Client: The target is a polyketide cyclase from Actinomycetes, or possibly one domain of it: MQSTATTTVARPIDAVWATLIDHEGMSNWGPGISVTIDQPGTPAPNGLGAVRRISAPGPAPAIVEEVVTFDAPNVFGYKARSGVPFPGYSGEVRLTSEGSGTRIDYTLNSTASFPPVKLALTAINQVLLRLFAKAASKA

The starting binder is a nanobody, numbered sequentially along its chain and not by an antibody scheme: QVQLAESGGGLVQPGGSLRLSCSASGGTSGLFMMGWYRQAPGKQRELVASILLFLLSITNYADSVKGRFTISRDNVEKRVYLEMNNLKPEDTAVYYCNAVSPTAEYWGQGTQVTVSS

In silico complex, binder last:
Amino acid sequence: MQSTATTTVARPIDAVWATLIDHEGMSNWGPGISVTIDQPGTPAPNGLGAVRRISAPGPAPAIVEEVVTFDAPNVFGYKARSGVPFPGYSGEVRLTSEGSGTRIDYTLNSTASFPPVKLALTAINQVLLRLFAKAASKA
Amino acid sequence: QVQLAESGGGLVQPGGSLRLSCSASGGTSGLFMMGWYRQAPGKQRELVASILLFLLSITNYADSVKGRFTISRDNVEKRVYLEMNNLKPEDTAVYYCNAVSPTAEYWGQGTQVTVSS
């Protein structure tokens, strides 16, 4: 199952991409969010094979994600290694130039078939897109 | 098997407050959401409030309880609370704890809340 959320930002695609791949900069998206790099990617440190660790205050374990798609400046994809209760959890952010701005298509996936999972994916996706779009607008 | 234990129900006067608690035990590692439903006599069970149990604690409320009820979660354990304020006679129901995994839903036995003068 999957959920896709879409928005536009009034920034060029390269600026939006720079915000997207700044993994540690995600720490500034909200209070208490901490992102560290467990393993750099190759050849780009923030690209393919990079492993990021995302944590926040509370009982939830840290989310560990691996970058699995890095087609600059258009497609960024990641999959969860741990910390997410959904089987086969992955995310994909697709950027498309639209005039002087950028369209963002943010897709979350899971291999789950139980309908309540899609409702949760949709709620998470809307929050992630809002946080990312806000950060990208300030670049 | 996930087991849910509710507490905190009772009798209260209109305008009063109650706090419900629910804890989940057993195979809880896959739970991603918990919440509260209620059922009054002769009515269908309805959602009252829900909260996500992982990194983002996104909440949802029925319109009839917004501004009066607050769902929250324990920072350490699979436990949720429902703070019920400004209670009204129409809030009288059996309140059920609910927990959701990627494959199943689980229900508590229910706790009675009665709002009466």

Where does it sit?

Consultant: On a largely hydrophobic site. The target offers a helical stretch running from Pro116 to Leu131, Ile63 on a strand, and loop residues including Ile33, Ala56, Pro85, Phe86 and Phe114. The binder meets these mainly through Phe32 in CDR1, Leu52, Phe54, Leu55 and Ile58 in CDR2, and Val100, Pro102 and Glu105 in CDR3.

Nothing here is measured in a lab: the structures are computed, and each effect is judged from the predicted interface. Every mutant is built on and compared with the reference, the best design so far.

Client: Does the Phe32Leu mutant hold on to the target more tightly?

Consultant: Seemingly not; its predicted grip loosens. The binder's Phe32 lies against target Pro85, Phe86, Val117 and Ala120, bridging a loop and the helix. Leucine no longer reaches Ala120, although the binder's Leu52 picks that contact up. It is still hydrophobic, but probably fills the space less well than a flat ring. The starting design remains the reference.

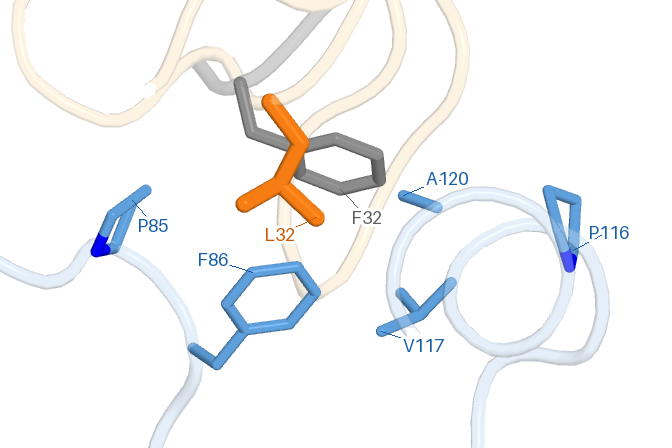
Phe32Leu near target Pro85, Phe86, Val117 and Ala120, with the old side chain gray, the new one orange and target residues blue. Each close-up shows one of several predicted models, with close polar atoms joined by dashes; only those that persist from model to model count as bonds in the text.

Client: What is the expected binding outcome of Gly30Asp?

Consultant: Probably unchanged binding. Glycine and aspartate at this CDR1 position both just graze target Pro85, and elsewhere the binder's Phe54 gains contact with target Ile63. The position seems peripheral enough to accept a charge without benefiting from it. The edit is not kept.

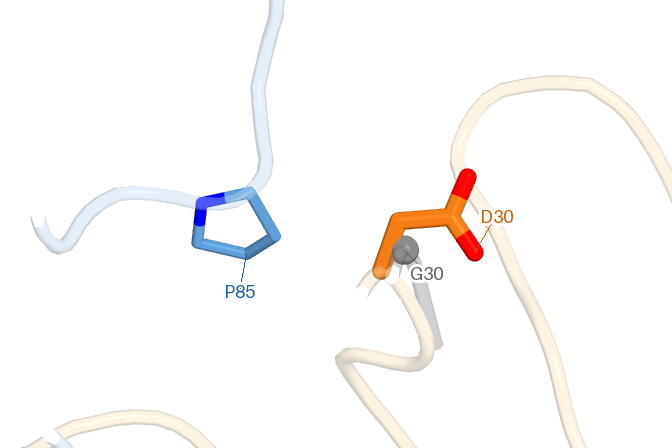
Gly30Asp beside target Pro85.

Client: Characterise the binding outcome of Leu55Tyr with Thr103Ser.

Consultant: Unchanged binding is predicted. The binder's Leu55 rests on target Ile54, Ser55, Ala56 and Ile63, and tyrosine keeps all of these but Ser55. In CDR3, threonine and serine at 103 each only brush target Phe114. The interface looks much as before, and neither edit is carried forward.

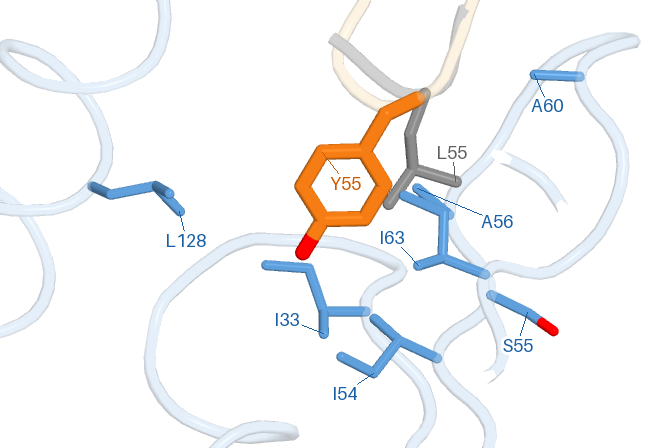
Leu55Tyr with target Ile54, Ser55, Ala56 and Ile63.

Client: Would the Phe32Gln mutant hurt the binder's grip on the target?

Consultant: Yes, it is expected to weaken binding sharply. The mutant cannot be placed reliably on the target, so there are no new contacts to describe. A polar amide is presumably a poor replacement for a ring among target Pro85, Phe86, Val117 and Ala120, whose side chains offer no hydrogen bonds. Phe32 stays.

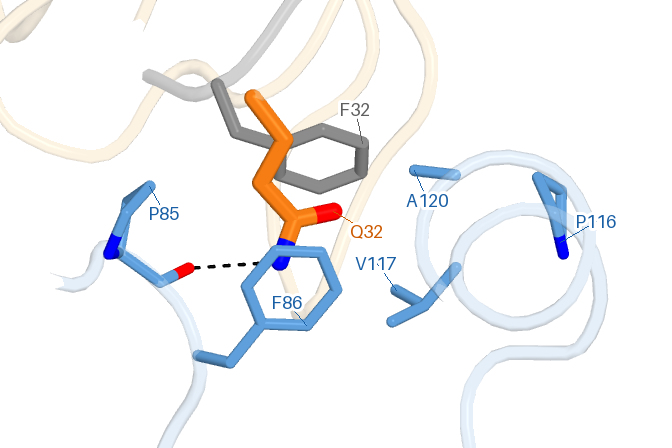
Phe32Gln with target Pro85, Phe86, Val117 and Ala120.

Client: I'm thinking about Pro102Lys for the binder. Worth it?

Consultant: Probably, yes. A gain in binding is predicted. Proline at this CDR3 position leans on target Pro87, whereas lysine only skims target Pro85 and Phe114. The larger change is in CDR1: the binder's Met33 now settles against target Pro116, Leu119 and Ala120, while its Phe32 lets go of Val117 and Ala120. The benefit may therefore come from a shift in how the binder sits, since no salt bridge is evident. This mutant becomes the reference.

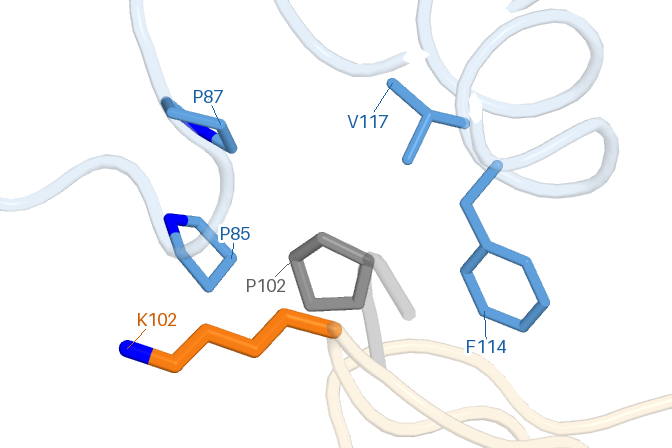
Pro102Lys with target Pro85, Pro87, Phe114 and Val117.

Client: I would like to know whether Leu55Trp with Ile58Leu is expected to keep, gain or lose binding.

Consultant: It is likely to lose a great deal. Tryptophan at 55 keeps target Ile63 and reaches Leu128, but gives up Ser55 and Ala56; the binder's Leu56 takes over the Ala56 contact. Leucine at 58 meets target Ala123, Ile124 and Val127, just as isoleucine does. The bulky indole may crowd CDR2, or leucine's different branching may fit the helix poorly. The pair cannot tell us which, and both are dropped.

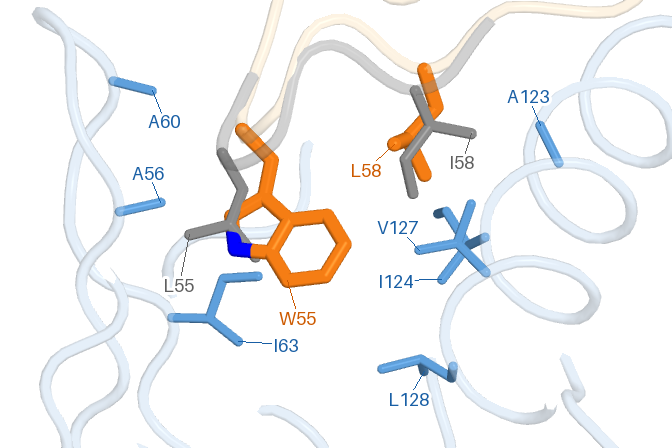
Leu55Trp and Ile58Leu with target Ala56, Ile63, Ala123, Ile124, Val127 and Leu128.

Client: Does the Lys102Val mutant hold on more tightly?

Consultant: Seemingly not; the modelled grip loosens. Valine makes closer contact than lysine, nestling against target Phe86, Pro87 and Val117. But the binder's Met33 loses target Pro116, Leu119 and Ala120, and its Phe32 returns to Val117 and Ala120, much as with proline at 102. This suggests that a snug fit at 102 comes at the expense of a more useful one at 33. Lys102 stays.

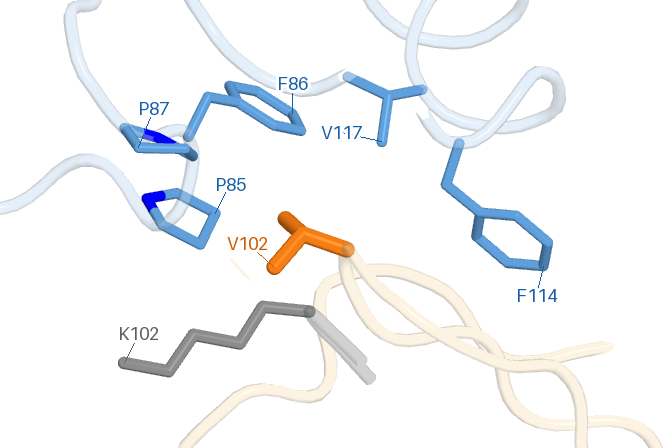
Lys102Val with target Pro85, Phe86, Pro87, Phe114 and Val117.

Client: What binding outcome is expected for Leu56Phe?

Consultant: Probably little change. The binder's Leu56, in CDR2, touches target Ile33. Phenylalanine keeps that contact and adds target Ala56, while the binder's Phe32 regains target Val117. Either hydrophobic side chain seems to serve, and the added contacts bring no predicted gain, so the reference keeps leucine.

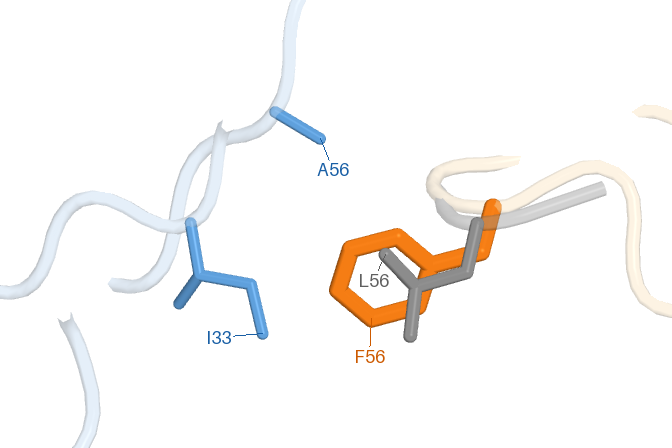
Leu56Phe with target Ile33 and Ala56.

Client: How would you characterise the outcome of Leu52Tyr?

Consultant: Severely impaired binding is predicted. In the reference, the binder's Leu52 sits against Ala120 and Ile124 on the target helix. With tyrosine, no dependable arrangement of the complex emerges. A plausible reading is that this close, nonpolar spot has no room for a longer, rigid ring tipped with a hydroxyl. Leu52 is retained.

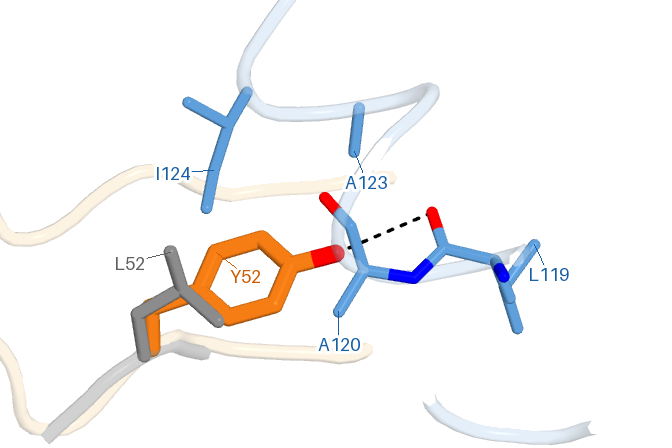
Leu52Tyr with target Leu119, Ala120, Ala123 and Ile124.

Client: Would Met33Leu hurt the binder's grip?

Consultant: Yes, it is predicted to weaken binding greatly. The binder's Met33 lies along target Pro116, Leu119 and Ala120, while leucine makes only glancing contact with Pro116 and Leu119. The swap looks conservative, but methionine is longer, unbranched and more flexible, which probably lets it follow the helix surface. The result fits the idea that Lys102 helps by bringing Met33 into play. Methionine stays.

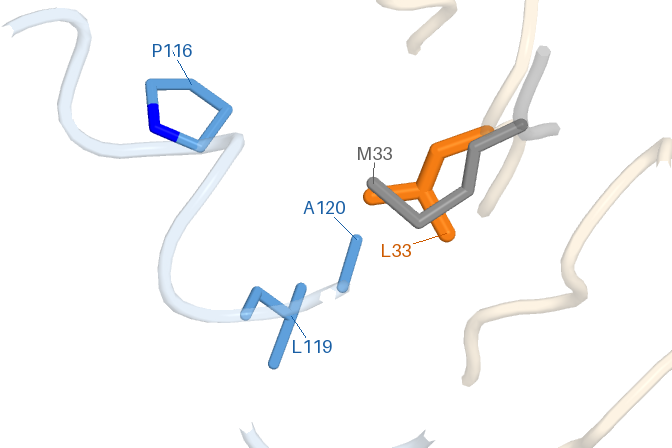
Met33Leu with target Pro116, Leu119 and Ala120.

Client: What about Phe32Arg? Is it worth making?

Consultant: Probably not; binding is predicted to fall steeply. In the current reference, the binder's Phe32 rests on target Pro85 and Phe86, and the arginine mutant yields no trustworthy binding geometry. A charge is probably costly against this nonpolar loop. With leucine and glutamine also falling short on the starting design, the position appears to favor an aromatic ring. The reference stands.

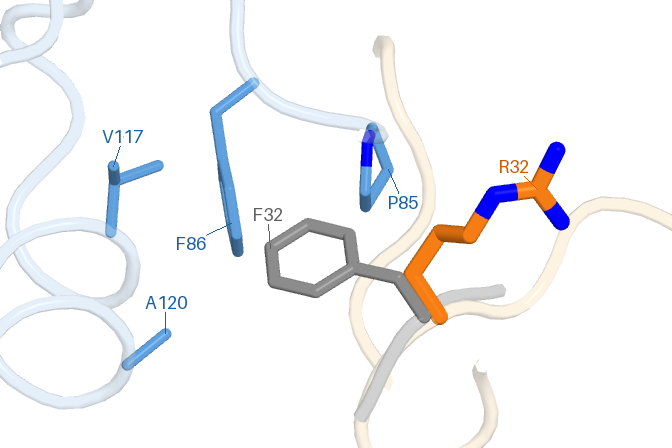
Phe32Arg with target Pro85, Phe86, Val117 and Ala120.

Client: Is the Thr103Glu mutant expected to keep, gain or lose binding?

Consultant: It is likely to keep it. Glutamate, like threonine, only just reaches target Phe114, and the binder's Phe32 recovers contact with target Ala120. Position 103 probably faces mostly solvent, where a charge costs little and earns little. The edit is not adopted.

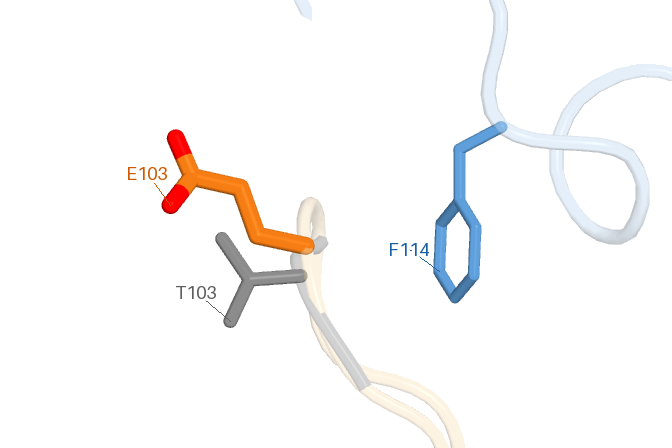
Thr103Glu beside target Phe114.

Client: Does Ser101Met with Ala104Trp give a tighter hold?

Consultant: Seemingly not; the predicted grip stays similar. Both CDR3 positions lie at the fringe of target Phe114, before and after the edits. Even these much larger hydrophobic side chains fail to settle against its ring, perhaps because the loop points them elsewhere. Neither is kept.

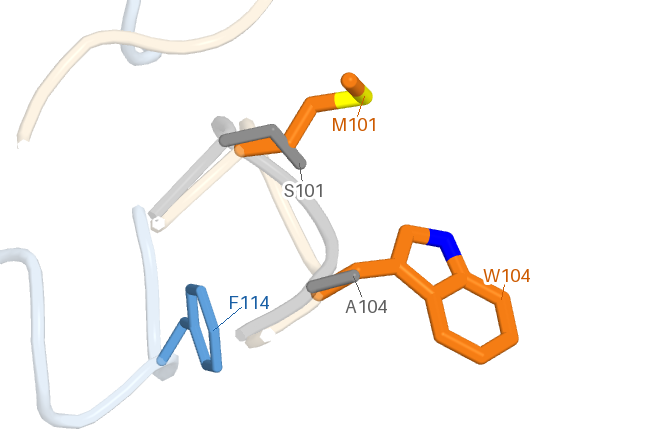
Ser101Met and Ala104Trp beside target Phe114.

Client: What is the expected outcome of Phe54Tyr with Ile58Val?

Consultant: Probably diminished binding. Tyrosine at 54 keeps phenylalanine's contacts with target Pro85 and Ile124 and adds Ile63 and Val84. Valine at 58 still meets target Ala123, Ile124 and Val127. Elsewhere, the binder's Leu56 loses target Ile33 and its Val100 loses target Phe114, though its Phe32 gains Val117. A hydroxyl in nonpolar surroundings could be the cost, as could the shorter side chain at 58. The two cannot be separated, and both are discarded.

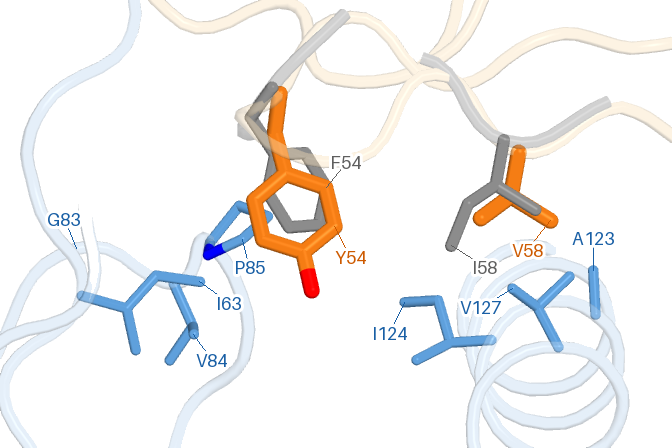
Phe54Tyr and Ile58Val with target Ile63, Val84, Pro85, Ala123, Ile124 and Val127.

Client: Characterise the outcome of Leu55Ser with Ile58Ser.

Consultant: Heavily impaired binding is predicted. Serine at 55 trades leucine's close fit on target Ser55, Ala56 and Ile63 for faint contact with Ala56, Pro57, Ala60 and Ile63. Serine at 58 keeps target Ala123 but loses Ile124 and Val127. Hydrophobic contact shrinks in both places, and this mutant alone cannot show which loss matters more. The reference is unchanged.

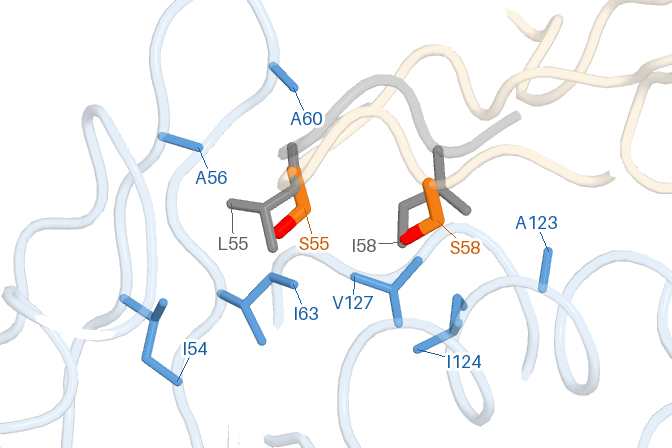
Leu55Ser and Ile58Ser with target Ala56, Ile63, Ala123, Ile124 and Val127.

Client: Would Leu56Asn hurt the grip?

Consultant: Yes, weaker binding is expected. Asparagine gives up leucine's contact with target Ile33 and only brushes target Pro31, Ala56 and Pro57. Since phenylalanine is tolerated here, the position seems to need hydrophobic character more than one exact shape. Leu56 stays.

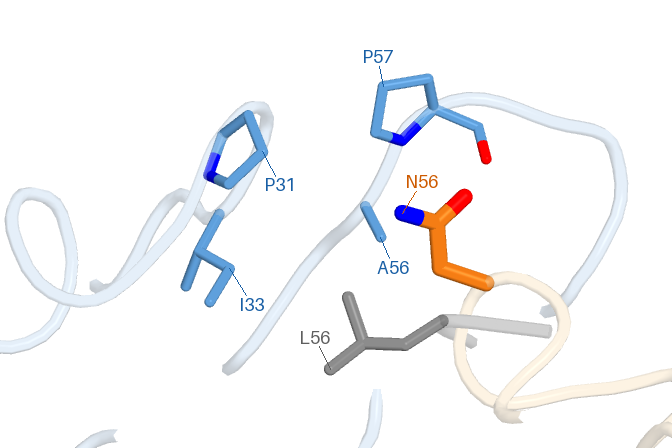
Leu56Asn with target Pro31, Ile33, Ala56 and Pro57.

Client: I'm considering Leu55Gly with Ala104Lys. Worth it?

Consultant: Probably, yes. Binding is predicted to rise. Glycine gives up leucine's fit against target Ser55, Ala56 and Ile63, leaving only light contact with Ala56, Pro57, Ala60 and Ile63. Lysine at 104 grazes target Phe114, as alanine does. These contacts do not explain the gain. Glycine might let CDR2 relax, or lysine might help through its charge, but neither edit is isolated.

The result does suggest that a large side chain at 55 is dispensable, which makes Ile58Ser the likelier culprit in the double serine mutant. Both edits are kept in the new reference.

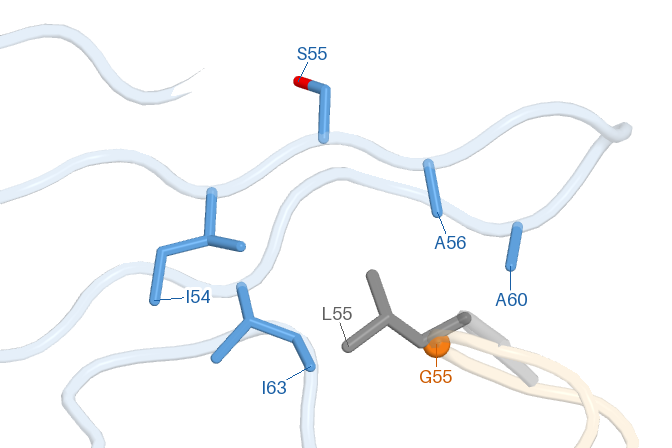
Leu55Gly with target Ile54, Ser55, Ala56, Ala60 and Ile63.

Client: Which design is best overall?

Consultant: That one, carrying Leu55Gly, Pro102Lys and Ala104Lys. It is predicted to bind far better than the start, though the modelled interface is only moderately confident.

Its sequence is: QVQLAESGGGLVQPGGSLRLSCSASGGTSGLFMMGWYRQAPGKQRELVASILLFGLSITNYADSVKGRFTISRDNVEKRVYLEMNNLKPEDTAVYYCNAVSKTKEYWGQGTQVTVSS

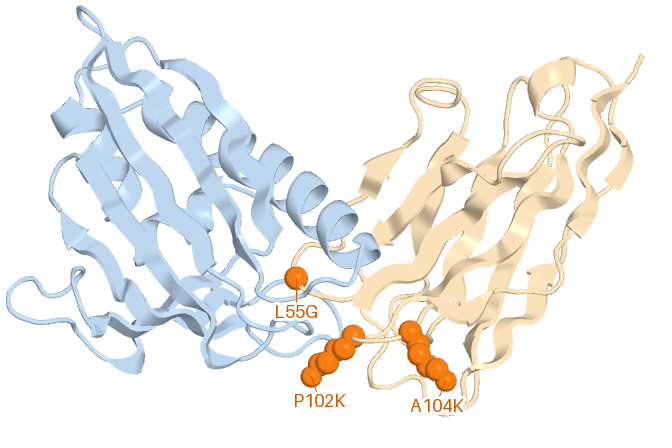
The whole final complex, with the target pale blue, the binder pale orange and the side chains that differ from the start as orange spheres.

Client: So what does this target want from a binder?

Consultant: The predictions favor well-fitted hydrophobic side chains across the target's helix and neighboring loops. In CDR1, that means aromatic Phe32 on target Pro85 and Phe86, and long, flexible Met33 on target Pro116 and Leu119. In CDR2, it means compact Leu52 on target Ala120 and Ile124, and leucine or phenylalanine at 56 against target Ile33. Phe54, spanning target Pro85, Phe86 and Ile124, and Ile58, on target Ala123, Ile124 and Val127, also look worth preserving, though they are only changed in paired edits.

In CDR3, Val100 and Glu105 meet target Phe114 and Pro116, and lysine is favored at 102 over proline or valine, apparently because it lets Met33 engage. Gly55 and Lys104 are favored as a pair, while binder positions 30, 101 and 103 seem tolerant.

The predictions argue against polar or charged side chains at binder positions 32 and 56, tyrosine at 52, leucine at 32 or 33, and probably serine at 58. They also warn against adding contacts for their own sake, since a closer fit at one position can cost a more valuable one elsewhere.